# Mutating a minibinder against a CARDB domain-containing protein

The target is a CARDB domain-containing protein from Acidobacteriota.

Target sequence: MPSKTPKRRTADPDPYVIVDFVFDRGTLSIAIKNVGTRPAFGVRVEFSHKLMGVGGRVEVSALPLFSALEFLPGGKEITTFLDSSASYFGSKQPLQITARIAYKDASGAKLTNTIRHNLEIYREIGYAVQVAGPE

Starting binder sequence: DEEEEEELEREIERLVRRLRREMKKGGADEATLQEITRLMMQIVRLEEELERYRRRRRRRRRRRRRR

Structure prediction before any mutation:
């Protein structure tokens, strides 16, 4: 018998909420995902920088999605537009961004996750080049 | 021509103000997020139109200078 508990829980938190930057067809978006199986409550996201989008006119990081998301069930993803790639990379926007995510599980226990993002890798995507992930 | 450009700028500013008001309502419910997205896309479209207009005006000014 190799294990004391045959189906022990993994060490990963559940719920497990992440934030991702998504580049698709010239559009840069921000996604909030619960990659765990249990619901997350009171989800808040703080970024290391103000993220100006929509042609540099709007603080997208101030959207209520990042401050007022009361419920995010397991497996759920919510995506919001940030900017066109041309607009974002054509201005002095931050390229190294840390997202700090805070939320609760169903028992009210507080959970956090911190993720660093390097947006530079999306500047020239569209070539026939294998993208292996951030350097 | 400059009047058209000014009208686009004013409309963009109006939509940005409306977007900021929606953001202040503070809900992350589906209806609020949909309205915010709608406004964002509308602003982006107008910004693209404004930039195309500015390019055309710059080309016309260059032709007049070159004689």
């Amino acid at each position: 018998m190799p294990s004391k508990t045959p189906k022990r829980r993994t060490a990963d938190p559940d719920p497990y909420v992440i934030v991702d930057f998504v580049f698709d067809r010239g559009t840069l978006s921000i996604a909030i995902k619960n990659v765990g199986t249990r619901p997350a409550f009171g989800v808040r996201v703080e970024f290391s920088h103000k993220l100006m989008g929509v042609g540099g006119r709007v603080e997208v990081s101030a959207l209520p999605l990042f401050s007022a998301l009361e419920f995010l069930p397991g497996g759920k993803e919510i995506t919001t537009f940030l900017d066109s790639s041309a607009s974002y990379f054509g201005s002095k926007q931050p390229l190294q961004i840390t997202a700090r995510i805070a939320y609760k599980d169903a028992s009210g226990a507080k959970l956090t996750n911190t993720i660093r993002h390097n947006l530079e890798i999306y500047r020239e995507i569209g070539y026939a080049v294998q993208v292996a992930g951030p350097e | 021509d400059e009047e058209e450009e000014e009208e686009l700028e004013r409309e963009i500013e109006r939509l940005v103000r409306r977007l900021r008001r929606e953001m202040k309502k503070g809900g992350a419910d589906e209806a609020t997020l949909q309205e915010i997205t709608r406004l964002m896309m509308q602003i982006v479209r107008l910004e693209e139109e404004l930039e195309r207009y500015r390019r055309r005006r710059r080309r016309r000014r260059r032709r007049r200078r070159r004689r």

Nothing here is measured: every structure and outcome comes from a structure prediction model.

## The second helix and the loop before it

Round 1 makes M40P in the binder's second helix, and the result is a large predicted loss. In the parent sequence, Met40 lies against the target's Val54, Val60, Leu63 and Phe81. With proline, the model cannot place the binder reliably. Proline lacks both methionine's reach and the backbone NH a helix needs, so it probably disrupts the packing and the helix together.

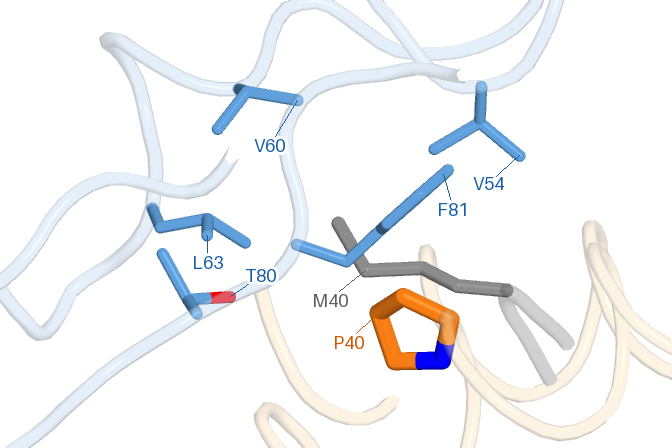
M40P near target Val54, Val60, Leu63, Thr80 and Phe81, with the old side chain in gray, the new one in orange and target residues in blue. Each close-up shows one of several predicted models, with close polar atoms joined by dashes; the text follows the consensus of the predictions, so the two can differ.

Round 2 tries G27F, in the loop between the binder's helices, and is less likely to bind, by the model. Gly27 only grazes target Pro64. The phenylalanine reaches target Glu70, a poor partner for a nonpolar ring, while binder Met23 loses target Ala62. The turn may also need glycine's backbone freedom.

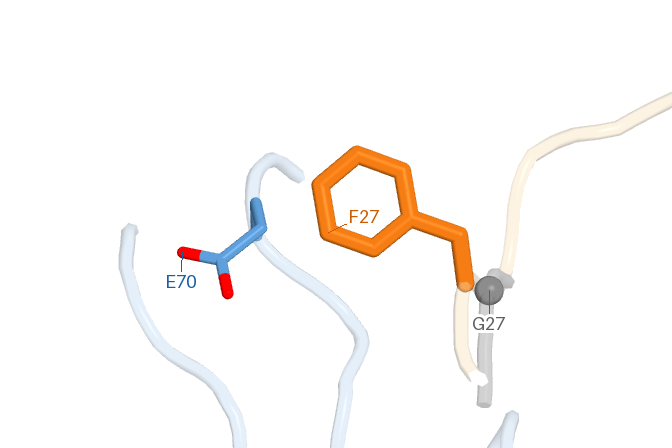
G27F beside target Glu70.

In round 3, T37N is predicted to be advantageous. Thr37, on the binder's second helix, has no lasting contact with the target, whereas asparagine hydrogen-bonds to the backbone of target Phe81. That residue lies in a strand, and an amide is well suited to pairing with exposed strand backbone. This plausibly outweighs binder Met40 losing target Val60. T37N joins the parent sequence.

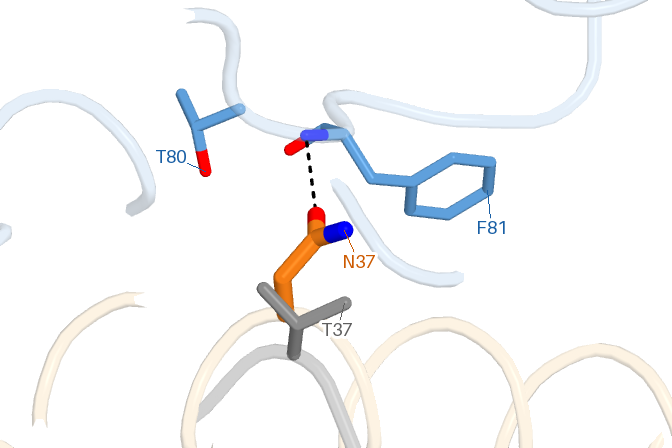
T37N with target Thr80 and Phe81.

Round 4 combines M23Y, E30Y, N37L and V44N, for a large predicted loss. The binder sits in a different pose, with its Tyr23 against target Val54, Val58, Leu63 and Phe81 and hydrogen-bonded to Thr80 and the Phe81 backbone. Meanwhile, binder position 30 loses a salt bridge to target Lys76, Leu37 touches Phe81 without the hydrogen bond, and Asn44 gives up valine's packing on Val54 and Phe81. One well-connected side chain does not rescue the set, and we cannot say which mutation costs most.

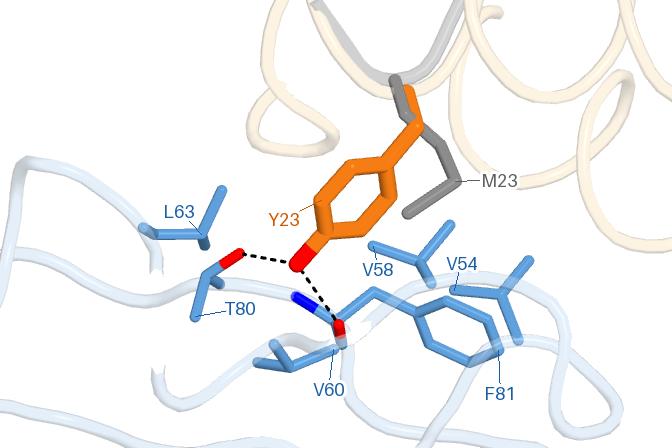
M23Y with the old binder laid onto the new pose, showing target Val54, Val58, Val60, Leu63, Thr80 and Phe81.

Round 5 tests E30V alone, which the model finds damaging. Binder Glu30 pairs with target Lys76, and valine makes no persistent contact in its place. The missing salt bridge may contribute, but so may valine itself, whose branching next to the backbone is unfavorable in a helix.

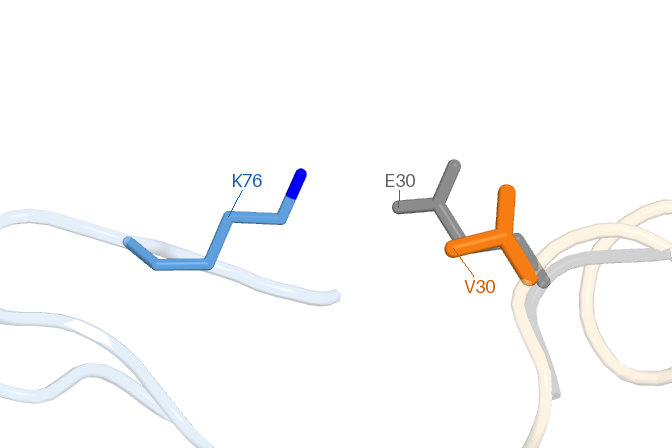
E30V and target Lys76.

With N37I, round 6 is much less likely to bind, by the model. Isoleucine rests on target Thr80, and binder Met40 regains target Val60, but the hydrogen bond to the Phe81 backbone is gone. Read alongside T37N, this suggests that the strand wants a polar partner here and that extra hydrophobic contact is a poor substitute.

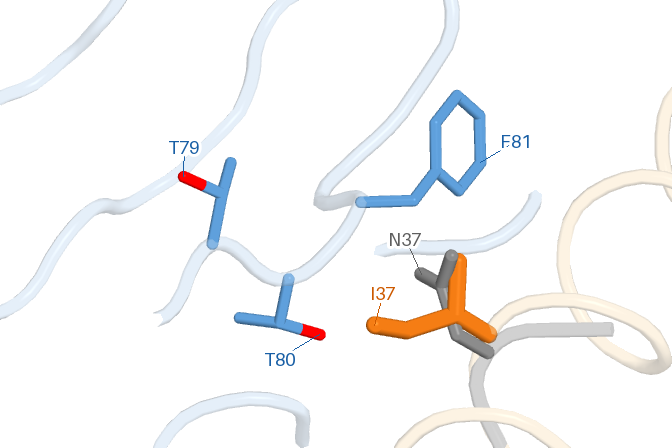
N37I beside target Thr79, Thr80 and Phe81.

## The hydrophobic surface from Val54 to Leu69

Round 7 brings M23W, near the end of the binder's first helix, and a predicted loss. Met23 lies on target Val58 and Leu63. Tryptophan keeps these and adds Ala62 and Pro64, but binder Ile36 comes away from Leu63 and Pro64. The rigid ring seems to take over surface that the second helix already covers.

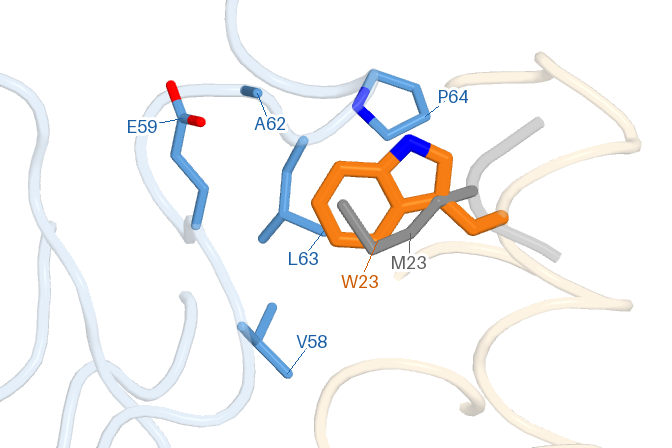
M23W among target Val58, Glu59, Ala62, Leu63 and Pro64.

The round 8 mutations, E7A, R20E, A28V and E30A, are together predicted to be tolerated, with about no change. Binder positions 7 and 20 have little or no contact before or after. Val28 adds target Pro64 to alanine's contacts with Ala68 and Leu69, and binder Asn37 gains hydrogen bonds to target Thr80 and the Thr79 backbone. Against that, binder Ile36 loses Leu63 and Pro64, Met40 loses Leu63, and the Lys76 salt bridge disappears. Gains and losses may cancel, but that bridge appears dispensable in this combination. The parent sequence stays as it is.

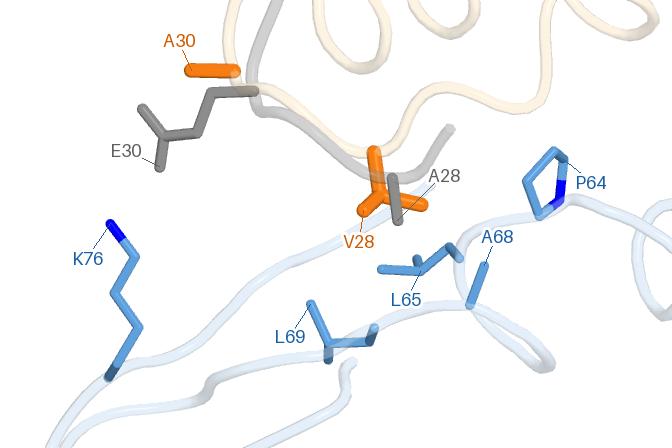
A28V and E30A with target Pro64, Leu65, Ala68, Leu69 and Lys76.

I43F, in round 9, is predicted to be severely damaging. Binder Ile43 sits on target Val54, and phenylalanine spreads onto Gly55 and Arg57 as well. Its neighbors on the second helix lose out: Val44 leaves Val54, and Glu47 no longer packs against Arg57. As with M23W, a larger ring appears to make its contacts by displacing others.

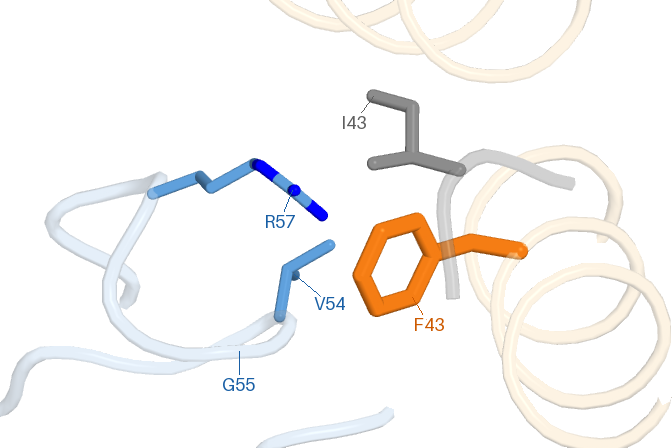
I43F against target Val54, Gly55 and Arg57.

Round 10 introduces M23F, L33I, M40I and E47S, and the predicted loss is large. On the binder, Phe23 trades target Val58 for Ala62 and Pro64, Ile33 hardly reaches Leu65, and Ile40 keeps Phe81 but drops Val54 and Leu63. Ser47 offers Arg57 a hydrogen bond in place of a salt bridge. Binder Asn37 also loses the Phe81 backbone, and Val44 loses Val54. Contact thins all along the second helix, with no single mutation isolated as the cause.

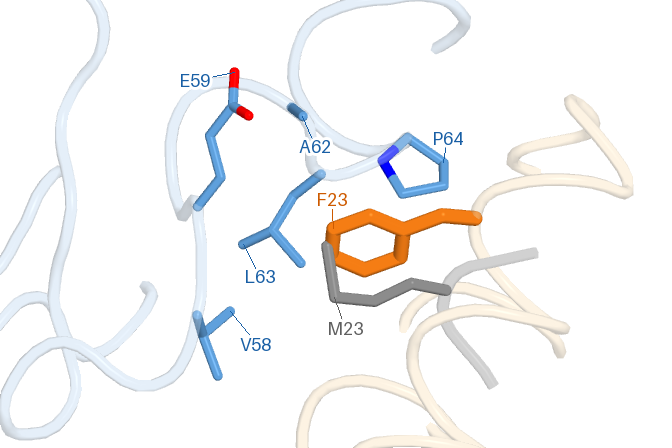
M23F near target Val58, Glu59, Ala62, Leu63 and Pro64.

Round 11 makes M23R, and the predicted likelihood of binding hardly moves. Arginine keeps methionine's contact with target Leu63 and lets go of Val58. Its flexible aliphatic stem can probably stand in for methionine while the charged tip stays solvated. It is not carried forward.

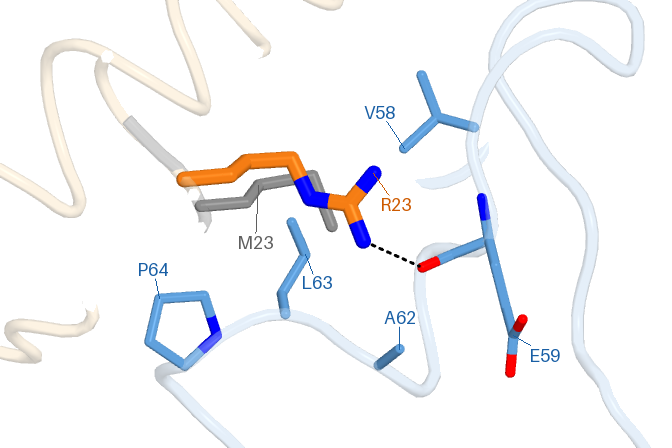
M23R with target Val58, Glu59, Ala62, Leu63 and Pro64.

In round 12, M23Y, L33N, I36V and M40L leave the design far less likely to bind, by the model. The original binder residues jointly cover target Val54, Val58, Leu63, Pro64, Leu65 and Phe81. The variant has no dependable placement, so there are no new contacts to interpret. Changing so much of the hydrophobic face at once, including a polar residue opposite Leu65, probably spoils the fit.

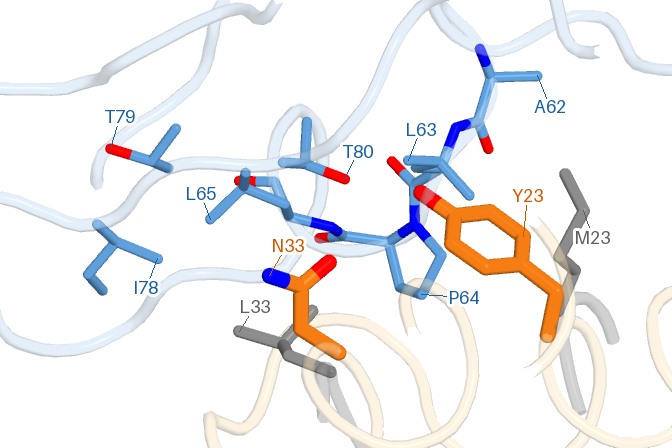
M23Y and L33N, with the variant laid onto the earlier design's pose, near target Ala62, Leu63, Pro64, Leu65, Ile78, Thr79 and Thr80.

## Arg57 and the binder's first helix

Round 13 groups V16I, I36V, I43V and E47Y, giving a predicted loss. Binder Ile16 makes fuller contact with target Arg57, and Val43 still meets Val54. However, Val36 loses Pro64 and only brushes Leu63, while Tyr47 packs and hydrogen-bonds with Arg57 but cannot form glutamate's salt bridge. Binder Ala28 also leaves target Ala68, and Met40 leaves Leu63. Thinner packing, lost charge pairing or both could be responsible.

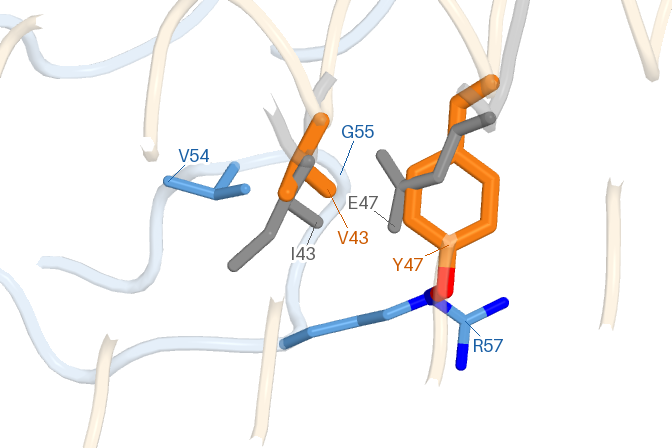
E47Y and I43V beside target Val54, Gly55 and Arg57.

The model predicts that V16Y, in round 14, is tolerated, with no clear gain or loss. Binder Val16 scarcely reaches target Arg57, while tyrosine lies against it. Aromatic rings often pair well with arginine, but this contact seems to add little. Valine stays in the parent sequence.

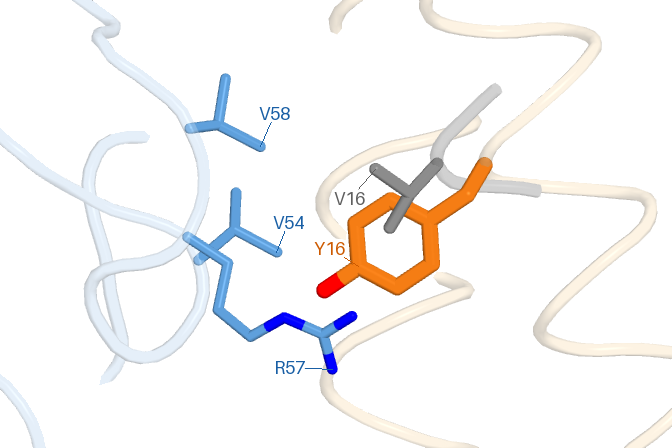
V16Y near target Val54, Arg57 and Val58.

Round 15 tries M23I and yields a predicted gain. Isoleucine keeps target Leu63 and gives up Val58, just as arginine does, so the contacts alone do not explain the result. A compact hydrophobic side chain may sit on Leu63 with less ordering cost than methionine or arginine, and without tryptophan's crowding. M23I enters the parent sequence.

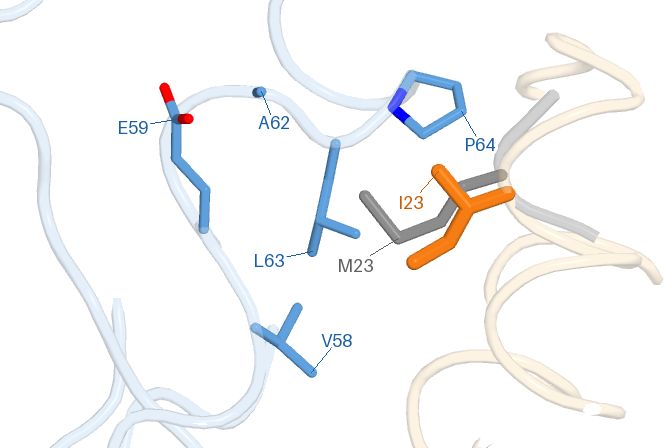
M23I among target Val58, Glu59, Ala62, Leu63 and Pro64.

For round 16, the mutations are I12M, R20L, M41F and I43E, predicted to be highly damaging as a set. Binder positions 12 and 20 lose their faint contact with target Arg57, and Phe41 lies on target Phe81 as methionine does. Glu43 stays on Val54 and forms a salt bridge with Arg57, while binder Glu47 stops packing against that arginine. A carboxylate beside hydrophobic Val54 could cost more than the bridge returns, though I43E is not tested alone.

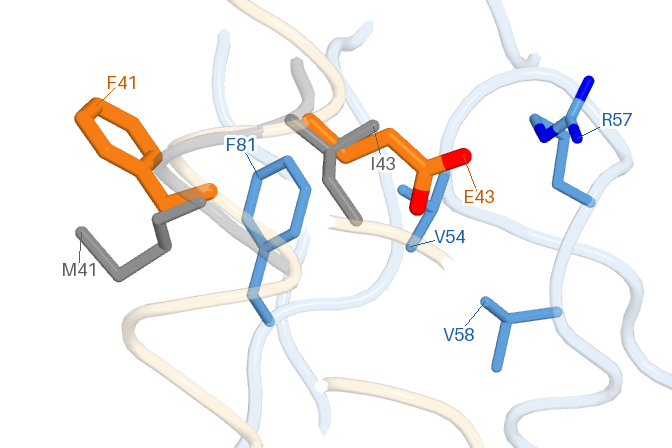
I43E and M41F with target Val54, Arg57, Val58 and Phe81.

## The binder's loop and the surface around Pro64

Round 17 puts V16M, A28V, R65P and R66P together, and the design is more likely to bind, by the model. Binder Met16 extends valine's contact with target Arg57 to Val58. Val28 covers Pro64, Ala68 and Leu69, where alanine in this parent sequence meets only Ala68. Positions 65 and 66, in the binder's tail, stay clear of the target.

Elsewhere, binder Ile23 picks up Pro64, and Asn37 adds hydrogen bonds to Thr80 and the Thr79 backbone. Those bonds also accompany A28V in round 8, hinting that valine helps seat the second helix on the strand, but the credit belongs to the group. All four mutations pass into the parent sequence.

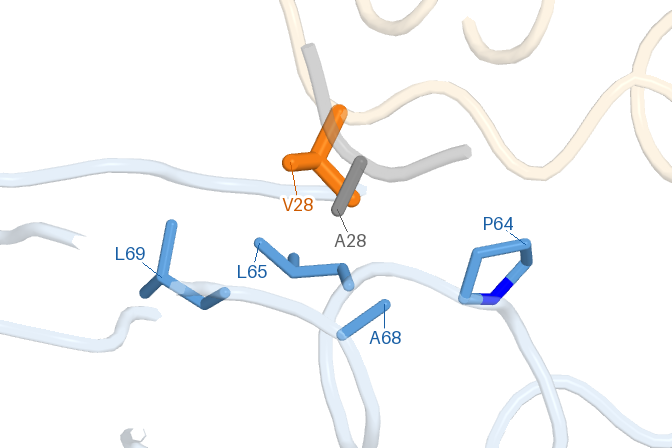
A28V beside target Pro64, Leu65, Ala68 and Leu69.

A large predicted loss follows G26M in round 18. Binder Gly26 just skims target Pro64 and Ala68, and methionine finds no stable contact. On either side of it, binder Ile23 loses Pro64 and Val28 loses Leu69. The glycine probably lets the loop turn in a way that positions both neighbors.

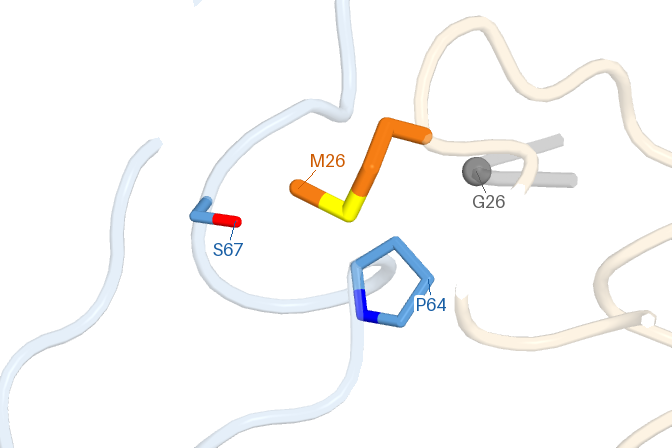
G26M near target Pro64 and Ser67.

Round 19 applies M16L, I23R, V28A and L33M, which the model finds strongly damaging. Binder Leu16 is almost out of reach of target Arg57 and Val58, and Arg23 keeps Leu63 but loses Pro64. Ala28 exchanges Pro64 and Ala68 for Leu65 while retaining Leu69, and Met33 holds Leu65 but loses Ile78. Binder Leu19 gains target Val58, evidently too little to compensate. The mutations cannot be separated, but together they undo much of the packing seen in rounds 15 and 17.

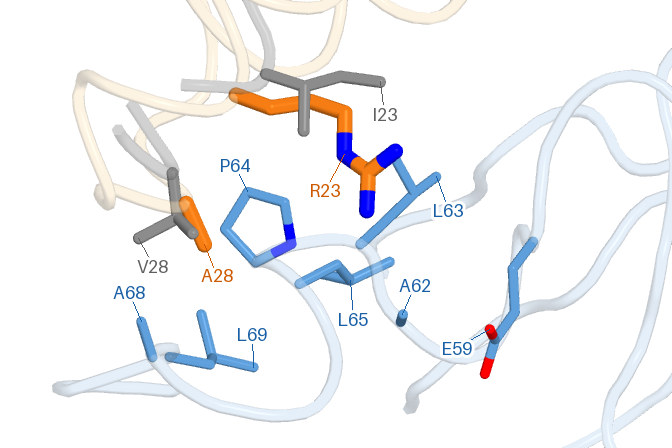
V28A and I23R with target Glu59, Ala62, Leu63, Pro64, Leu65, Ala68 and Leu69.

## The interface as a whole

The best design is that of round 17, carrying V16M, M23I, A28V, T37N, R65P and R66P. By the model, it is far more likely to bind than the starting design, and its interface is predicted with confidence.

Final binder sequence: DEEEEEELEREIERLMRRLRREIKKGGVDEATLQEINRLMMQIVRLEEELERYRRRRRRRRRRRPPR

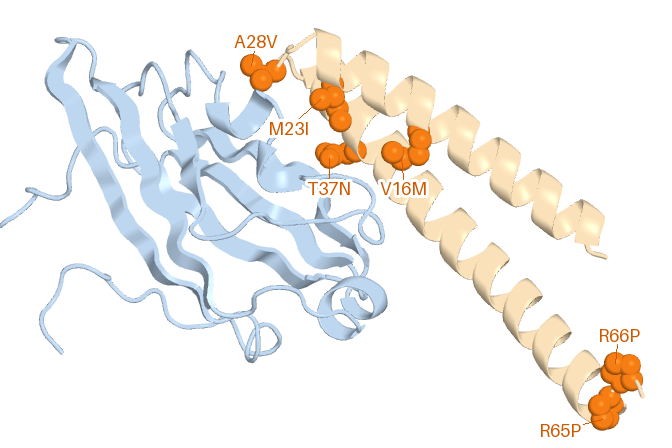
The whole final complex, with the target in pale blue, the binder in pale orange and the side chains that differ from the start as orange spheres.

The predictions favor covering the target's hydrophobic surface with aliphatic side chains and methionine. Binder Met40 is central, spanning target Val54, Leu63 and Phe81, with Met41, Ile43 and Val44 filling in around Val54 and Phe81. Toward the binder's loop, compact Ile23 covers target Leu63 and Pro64, Val28 covers Pro64, Ala68 and Leu69, and Leu33 meets Leu65 and Ile78.

Polar groups are favored at specific places. The target strand from Thr79 to Phe81 is best served by a hydrogen-bonding amide at binder position 37. Target Arg57 takes salt bridges from binder Glu13 and Glu47, with Met16 packed alongside, although neither glutamate is tested by itself.

The predictions argue against proline at binder position 40, a hydrophobic replacement for Asn37, valine at 30, large aromatic rings at 23 or 43, and bulky substitutes for the loop glycines at 26 and 27. Throughout, they favor side chains that fit their own site while leaving their neighbors' contacts in place.